Changes to a minibinder against coproporphyrin III ferrochelatase

Target, coproporphyrin III ferrochelatase from Bacilli: MTKKKIGLLVMAYGTPRSLDEVEAYYTHIRRGRKPSPEALADLIRRYEAIGGISPLAKITEAQAQGLADELNKRYEQYEFKAYLGLKHITPFIEDAVAQMKQDGVDEAISIVLAPHYSTFSVKSYNERAHETAAKQGVTLYSVDSWYDEPKFIDYWAMQLKKISLYFQ

Starting binder, 67 residues: MSKKTKTHKIKAGTVTVTLDTDTGIVTISTDIKNPDDDVSFKAIAAPGKAEVEIFDADGDPLVVVRF

Co-folded model of the target and the binder:
């Protein structure tokens, strides 16, 4: 029996996963201003001084997968797959939506994990996601708020119940 | 959980940076009207230690917040 595939677009500010990504991350944050070789070397030394890159990228990935796993347990008629869409590093929001389309995922729900790294406007993330979803032919439903982990999953279960008619 | 917080005024508004010293997670909040356009930031953080650099709309550094 073929379950209906639903994308779970998890959006966040982004952080490097390795030192190799530090230059691109810094450049994107600085609106395209590449660091000098000396500035980049100093930046890498600062990461090394704290033991390397932050574990936050892996935490974000685990939160996204954990939500998908719980939703798959609660809603057997659906197959939820998590996709990360990041503001300042790959995979960008647009890359995530492109991957959904490539995977045969035509409908998705999005959330923003900004509270862990930034409390900047959720609206900006949602506007960007809807623009690219429209261009790429993905039907997207966005949630405007975020909760702590136990309530996060329960909140999402309630939201899915409300919008189940959109998935037929 | 021990949290350290520092608040900085910049031309566009106020930026508050909080470090969760146990996890090294940095949270940034602001009253800036258009924060996604007017500022960006970079955090290098670990348990008990953090450096957050804040940039303006042109990518120029504004302030470094350290814990």
């Amino acid at each position: 029996m073929t379950k209906k595939k639903i994308g779970l677009l998890v959006m966040a500010y982004g952080t490097p996963r390795s030192l190799d990504e530090v230059e691109a991350y810094y450049t994107h944050i600085r609106r395209g201003r590449k660091p000098s070789p000396e500035a980049l070397a100093d930046l890498i030394r600062r990461y090394e001084a704290i033991g390397g890159i932050s574990p936050l990228a892996k935490i974000t990935e685990a939160q996204a997968q954990g939500l998908a796993d719980e939703l798959n347990k609660r809603y057997e008629q659906y197959e939820f797959k998590a996709y990360l869409g990041l503001k300042h590093i790959t995979p960008f929001i647009e890359d995530a939506v492109a991957q959904m389309k490539q995977d045969g995922v035509d409908e998705a729900i999005s959330i923003v994990l900004a509270p862990h790294y930034s409390t900047f406007s959720v609206k900006s993330y949602n506007e960007r996601a809807h623009e690219t979803a429209a261009k790429q032919g993905v039907t997207l439903y966005s949630v405007d708020s975020w909760y702590d982990e136990p309530k996060f999953i329960d909140y999402w279960a309630m939201q899915l119940k409300k919008i189940s008619l959109y998935f037929q | 959980m021990s949290k350290k917080t520092k608040t900085h005024k910049i031309k566009a508004g106020t930026v508050t940076v909080t470090l969760d010293t146990d996890t090294g997670i940095v949270t940034i909040s602001t009253d800036i009207k258009n924060p996604d356009d007017d500022v960006s930031f970079k955090a290098i953080a670990a348990p008990g230690k953090a450096e957050v650099e804040i940039f303006d709309a042109d990518g120029d550094p504004l302030v470094v917040v350290r814990f």

The site includes target helix residues Tyr26, Ile29, Arg30, Leu43, Arg46, Tyr47 and Ile50, and loop residues Tyr13, Arg31, Arg33, Lys87, His116, Tyr117 and Phe120. The binder meets it mainly with strands 4 and 5 and their neighboring loops. All structures and shifts in binding here are computed, not measured. Each mutant is made from the best design so far, called the template.

1. Changing aspartate 36 to serine, phenylalanine 55 to arginine and aspartate 56 to glutamate is flagged as probably far looser than the template. No reliable pose emerges. In the template, loop residue Asp36 pairs with target Lys87, and Phe55 on strand 5 rests against target Tyr26, Ile29 and Arg30. Losing that salt bridge or putting a positive charge beside Arg30 could each be costly.

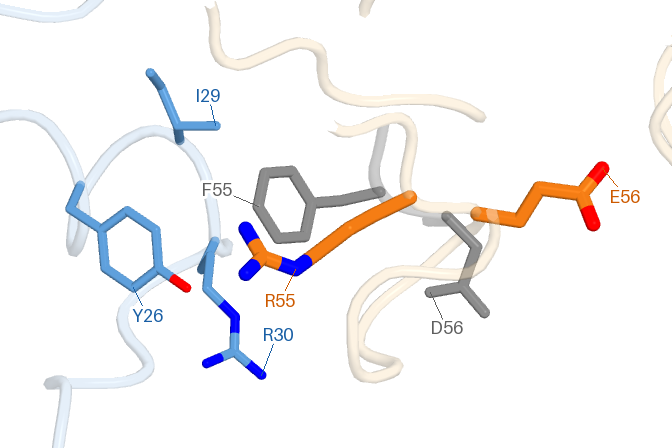
Phenylalanine 55 to arginine and aspartate 56 to glutamate, overlaid on the template's pose near target Tyr26, Ile29 and Arg30, with old side chains gray, new ones orange and target residues blue. Dashes in these pictures mark polar contacts in a single prediction; the discussion ignores those that don't recur across predictions.

2. The computed binding call for valine 39 to leucine with lysine 42 to phenylalanine is a large gain. On strand 4, Lys42 touches only target Tyr26 and Leu43, whereas Phe42 also reaches Tyr25, Ile29 and Tyr47. A ring plausibly suits this aromatic, nonpolar pocket better than a charge. Loop residue 39 keeps its backbone hydrogen bond to target Arg31, and binder Glu53 gains a hydrogen bond to target Tyr26. Both changes enter the template, their effects unseparated.

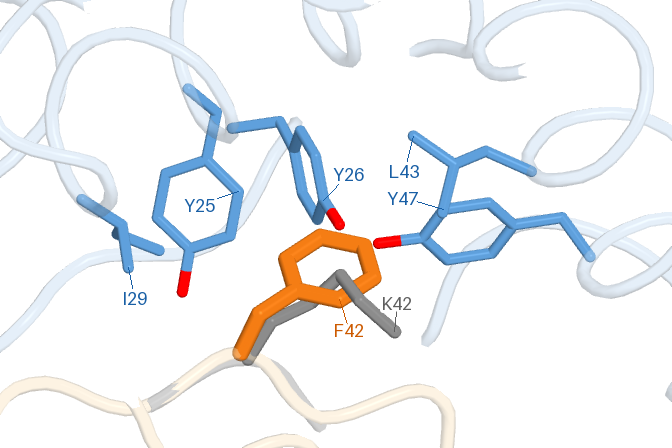
Lysine 42 to phenylalanine among target Tyr25, Tyr26, Ile29, Leu43 and Tyr47.

3. The mutant with proline 35 to leucine, phenylalanine 42 to threonine and alanine 57 to leucine is predicted to bind far worse. Thr42 retains only target Tyr26 and Ile29, apparently too small to fill the pocket. Leu35 gives up proline's contact with target Phe120, and binder Asp36 leaves target Lys87 and Ser124. Leu57 preserves the backbone bond to target Arg31.

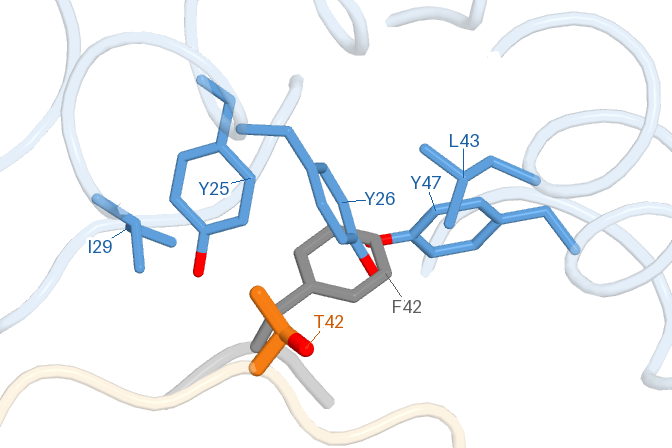
Phenylalanine 42 to threonine among target Tyr25, Tyr26, Ile29, Leu43 and Tyr47.

4. Leucine 39 to isoleucine, alanine 57 to proline and glycine 59 to aspartate together have an unfavorable predicted effect. All three loop positions lose backbone hydrogen bonds, 39 and 57 to target Arg31 and 59 to target Arg30. Pro57 still leans on Arg31, but proline and the replacement of a flexible glycine may both restrict the turn.

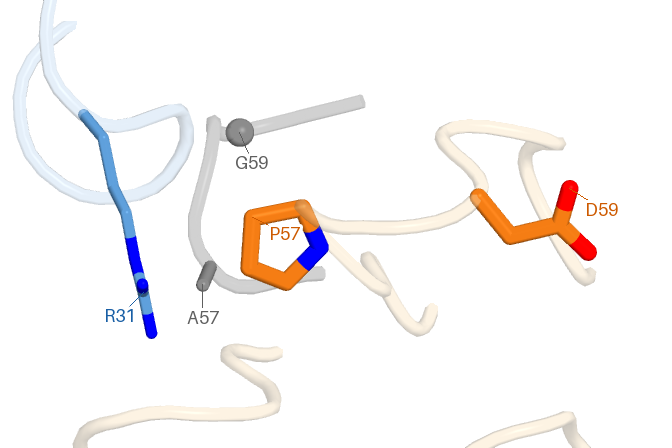
Glycine 59 to aspartate and alanine 57 to proline near target Arg31, with the template overlaid on the new pose.

5. Versus the template, leucine 39 to methionine with phenylalanine 55 to tyrosine is expected to bind about equally well. Met39 trades the backbone bond to target Arg31 for contact with target Phe120. Tyr55 stays on target Ile29 and Arg30 but leaves Tyr26, as does the hydrogen bond from binder Glu53. These similarly sized replacements seem tolerated, but are not carried forward.

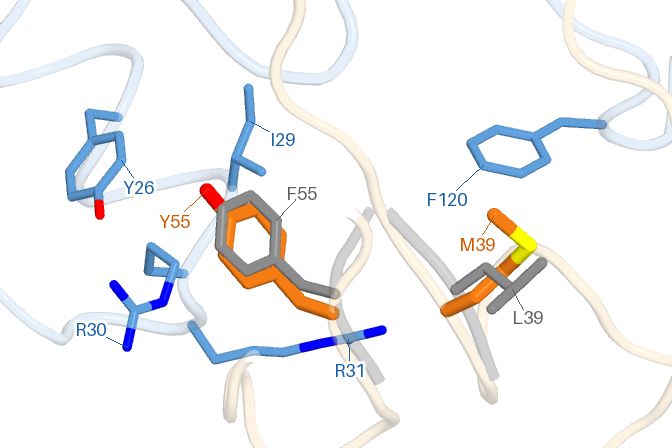
Phenylalanine 55 to tyrosine and leucine 39 to methionine with target Tyr26, Ile29, Arg30, Arg31 and Phe120.

6. Modelled binding with isoleucine 28 to lysine and aspartate 56 to glutamate worsens. On strand 3, Ile28 lies against target Tyr117, while Lys28 contacts Phe120 instead. Residue 56 loses only a faint touch on target Arg31. A charge among these aromatic rings, with no salt bridge to compensate, may be the drawback.

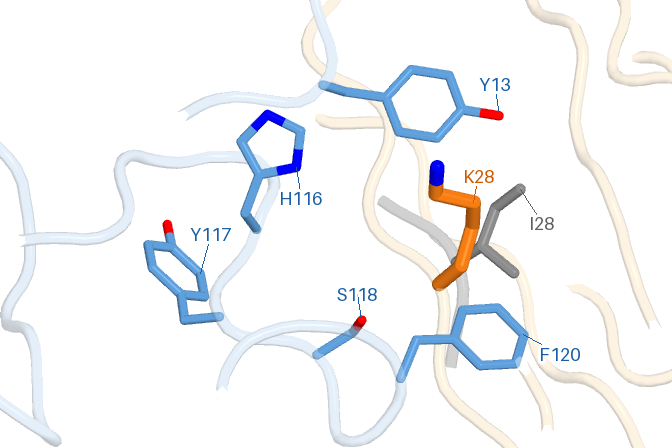
Isoleucine 28 to lysine near target Tyr13, His116, Tyr117 and Phe120.

7. Serine 29 to glycine with alanine 45 to isoleucine is flagged as probably far looser than the template. The binder adopts a different pose, in which Ile45 on strand 4 makes a backbone bond to target Gln63, whereas Ala45 only grazes target Ile50. Residue 29 has no stable contact in either form, and the contacts do not explain the move.

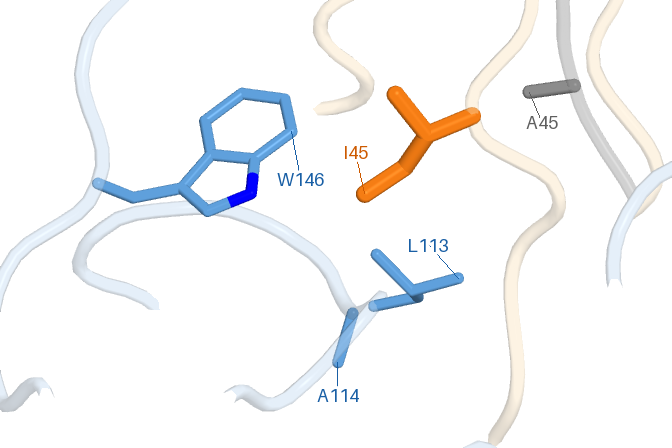
Alanine 45 to isoleucine with target Leu113, Ala114 and Trp146, the template overlaid on the new pose.

8. For phenylalanine 41 to tyrosine with lysine 49 to arginine, the computed call is essentially no change. On strand 4, residue 41 keeps its backbone bond and packing with target Tyr13, while exchanging Tyr117 for His116 and Phe120. On strand 5, Arg49 stays against target Ile50 and adds a hydrogen bond to the target's Ala49 backbone. The conservative pair brings no evident advantage, and the template stands.

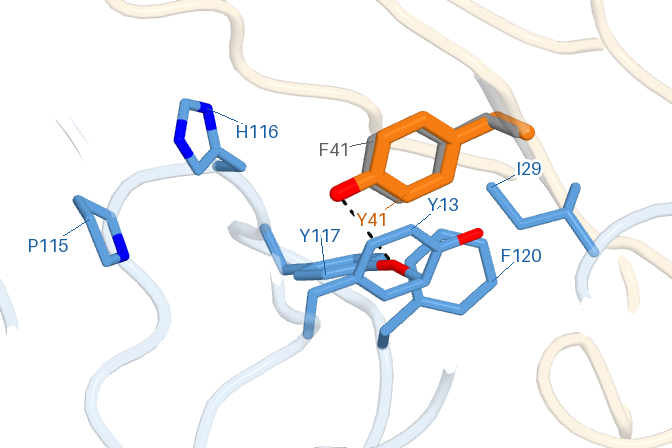
Phenylalanine 41 to tyrosine among target Tyr13, His116, Tyr117 and Phe120.

9. The mutant carrying leucine 39 to glutamate and aspartate 58 to glutamate is predicted to bind far worse. Glu58 keeps the backbone bond to target Arg33. Glu39 leaves target Arg31 and, along with binder Asp38, pairs with target Lys87. Meanwhile binder Asp36 loses Lys87 and Ser124, and Pro35 loses target Phe120. The new salt bridges seem to come at the price of a displaced loop.

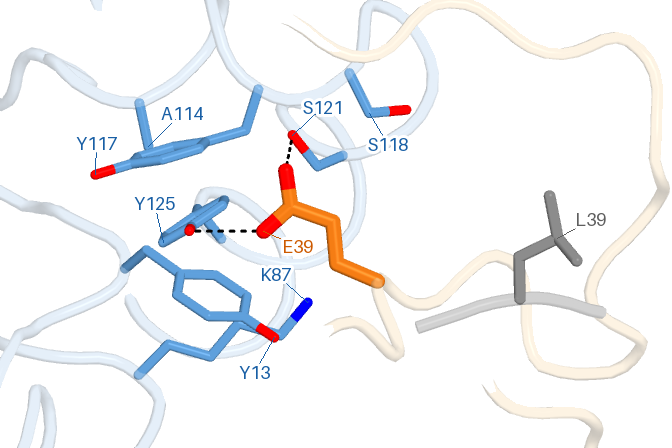
Leucine 39 to glutamate near target Tyr13, Lys87, Tyr117 and Ser121, with the template overlaid on the new pose.

10. The predicted effect of serine 40 to alanine with isoleucine 44 to aspartate is strongly unfavorable. Both sit on strand 4. Ala40 lacks the hydroxyl that bonds to the backbone of target Ile29. Asp44 forms a salt bridge with target Arg46 but abandons isoleucine's packing on Arg46, Tyr47 and Ile50, and binder Ala46 also loses Ile50. An ion pair looks a poor substitute for covering this nonpolar patch.

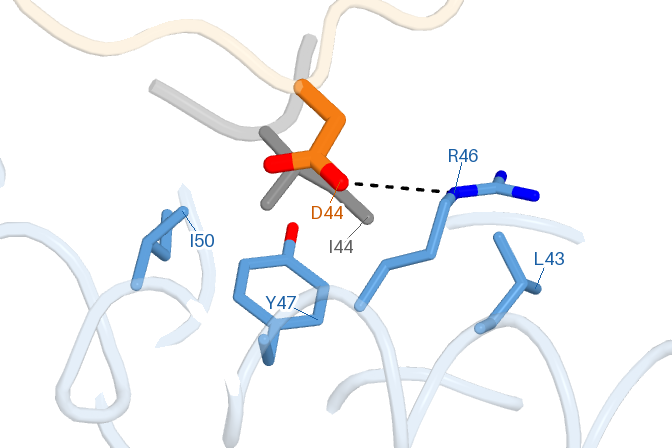
Isoleucine 44 to aspartate beside target Leu43, Arg46, Tyr47 and Ile50.

11. Versus the template, the mutant with aspartate 37 to serine, glutamate 51 to tyrosine and valine 63 to isoleucine is expected to bind better. On strand 5, Tyr51 replaces a salt bridge to target Arg46 with packing, plausibly because a ring lies well against arginine. Ser37 keeps the loop's backbone bond to target Arg31, and residue 63 on strand 6 has no lasting contact. All three enter the template, with none individually credited.

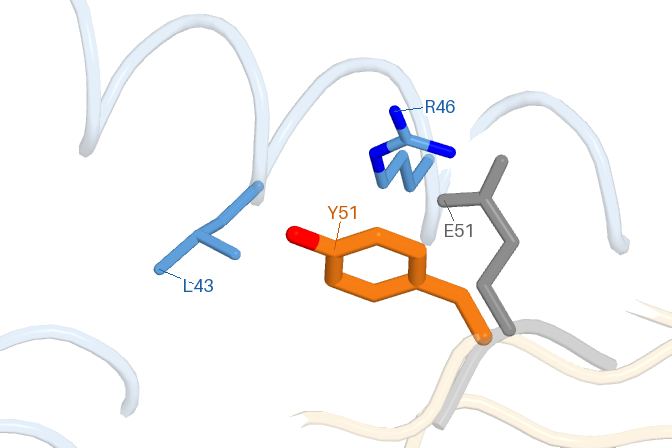
Glutamate 51 to tyrosine beside target Leu43 and Arg46.

12. Modelled binding with isoleucine 25 to methionine and aspartate 56 to alanine roughly holds. Neither Met25 on strand 3 nor Ala56 contacts the target consistently, and the residues they replace contribute little contact. Binder Asp58 gains a salt bridge to target Arg33, while Ser37 loses its bond to target Arg31. Neither change is kept.

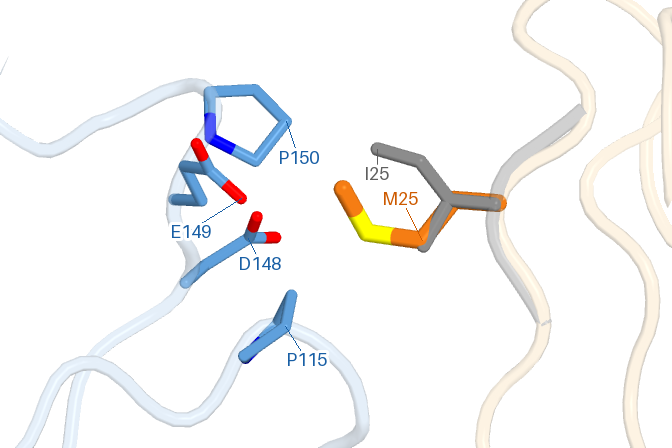
Isoleucine 25 to methionine with target Pro115, Asp148, Glu149 and Pro150.

13. Combining isoleucine 44 to methionine, glutamate 53 to asparagine and glycine 59 to aspartate is flagged as probably far looser than the template. Met44 loses target Leu43, and the shorter Asn53 on strand 5 scarcely reaches target Tyr26. Asp59 pairs with target Arg30 and Arg33, but binder Asp60 loses Arg33, and binder Ser40 and Phe55 each lose an interaction with target Ile29. The added charge pairs apparently cannot offset these losses.

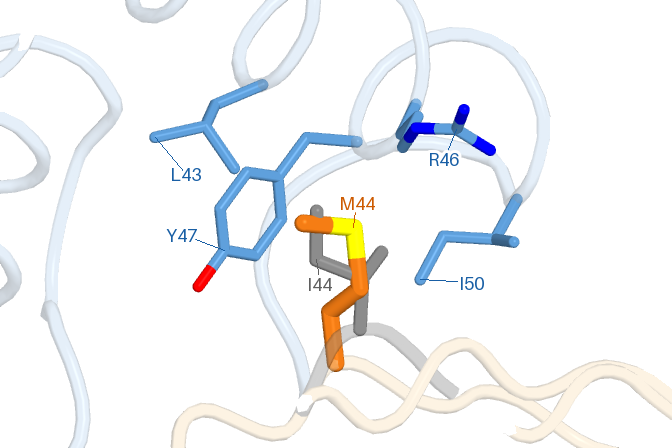
Isoleucine 44 to methionine beside target Leu43, Arg46, Tyr47 and Ile50.

14. The computed call for isoleucine 28 to lysine, alanine 46 to phenylalanine and arginine 66 to tyrosine is a loss. Lys28 only brushes target His116 and Tyr117. On strand 4, Phe46 extends beyond target Ile50 to Gly51 and Pro55, and Tyr66 on strand 6 removes a positive charge near target Arg46. Both look helpful, so the contacts explain little, though Lys28 also features in mutant 6 and binder Ser37 loses target Arg31.

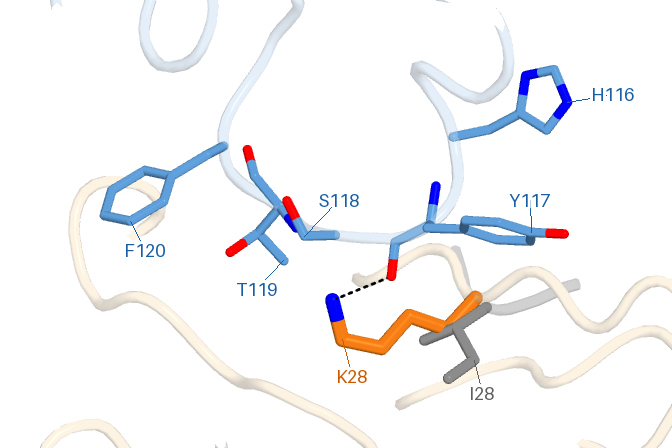
Isoleucine 28 to lysine near target His116, Tyr117, Ser118, Thr119 and Phe120.

15. The phenylalanine 55 to tryptophan and aspartate 60 to phenylalanine mutant is predicted to bind far worse. Its placement on the target is uncertain. Tryptophan may be too bulky for the space by target Tyr26, Ile29 and Arg30, and Phe60 cannot reproduce the loop's salt bridge to target Arg33.

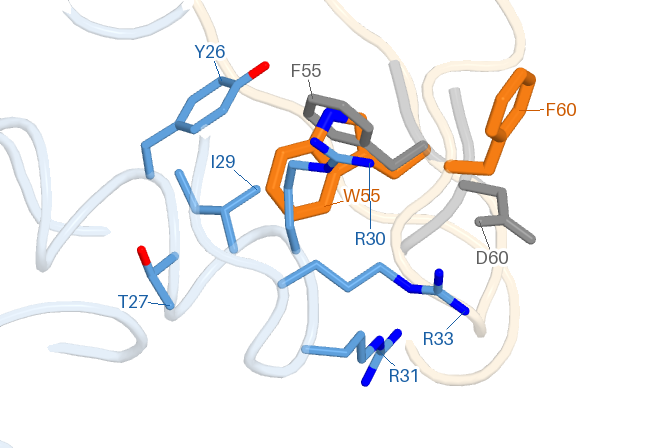
Phenylalanine 55 to tryptophan and aspartate 60 to phenylalanine, overlaid on the template's pose near target Tyr26, Ile29, Arg30 and Arg33.

16. Leucine 39 to phenylalanine with alanine 46 to glutamate has an unfavorable modelled effect. Phe39 settles against target Phe120, which leucine only skims, and Glu46 keeps alanine's contact with target Ile50. No clear loss of contact accounts for the result, although a carboxylate may be poorly matched to that nonpolar neighbor.

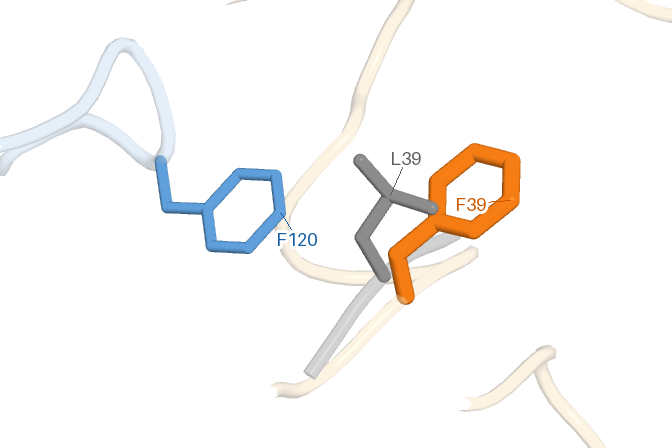
Leucine 39 to phenylalanine beside target Phe120.

17. Versus the template, the mutant with alanine 46 to phenylalanine, lysine 49 to proline and glutamate 53 to methionine is expected to bind far worse. Phe46 shifts from target Ile50 to Pro55, and Pro49 all but loses Ile50 and may distort strand 5. Met53 lies against target Tyr26 without glutamate's hydrogen bond. New backbone bonds from binder Leu39 and Asp56 to target Arg31 evidently do not compensate.

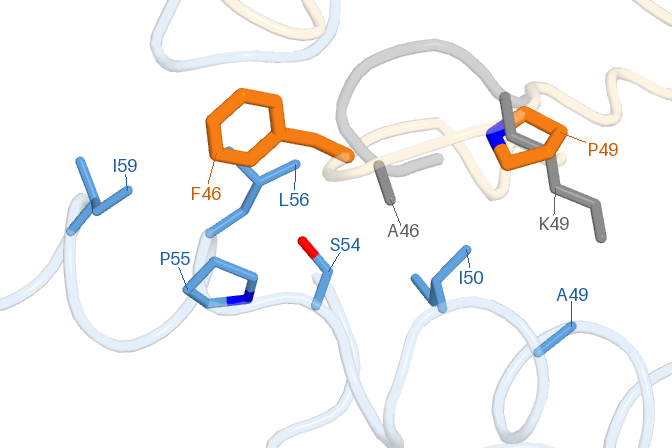
Alanine 46 to phenylalanine and lysine 49 to proline near target Ala49, Ile50, Pro55 and Leu56.

18. Predicted binding with leucine 39 to arginine and tyrosine 51 to phenylalanine worsens. Phe51 still rests on target Arg46. Arg39 contacts target Phe120 as binder Pro35 loses it, and binder Asp38 replaces Ser37 in bonding to target Arg31. Loop rearrangement is a possible cause, but a role for the missing tyrosine hydroxyl cannot be excluded.

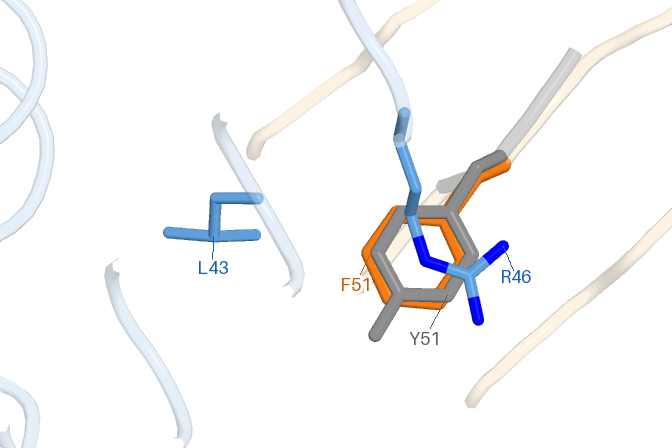
Tyrosine 51 to phenylalanine beside target Leu43 and Arg46.

The best design overall is mutant 11: MSKKTKTHKIKAGTVTVTLDTDTGIVTISTDIKNPDSDLSFFAIAAPGKAYVEIFDADGDPLIVVRF

It carries aspartate 37 to serine, valine 39 to leucine, lysine 42 to phenylalanine, glutamate 51 to tyrosine and valine 63 to isoleucine. It is predicted to bind far better than the starting design, with a confidently modelled interface.

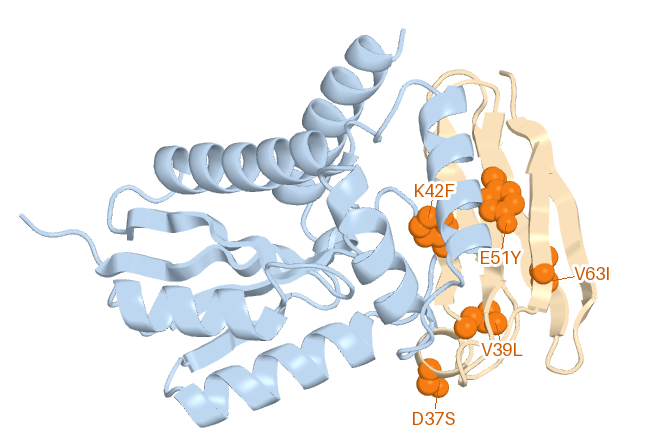
The final complex, with the target pale blue, the binder pale orange and side chains that differ from the start as orange spheres.

The predictions favor nonpolar coverage of the target's helices: phenylalanine at binder position 42 among Tyr25, Tyr26, Ile29, Leu43 and Tyr47, isoleucine at 44 and a small alanine at 46 against Ile50, and tyrosine at 51 on Arg46. Phenylalanine or tyrosine suits binder position 55, by target Ile29 and Arg30, and position 41, by target Tyr13.

Around this core, they favor keeping binder Ser40 bonded to target Ile29, Glu53 beside target Tyr26, and Pro35 on target Phe120. The binder loop containing Ala57, Gly59 and Asp60 supplies backbone bonds and a salt bridge to the target's Arg30, Arg31 and Arg33.

They disfavor mutants with a charge at binder position 28, 39 or 44, aspartate at 59, proline at 49 or 57, or arginine or tryptophan at 55, and new salt bridges that displace existing contacts. Every change is tested in company, so these single-position preferences remain inferences.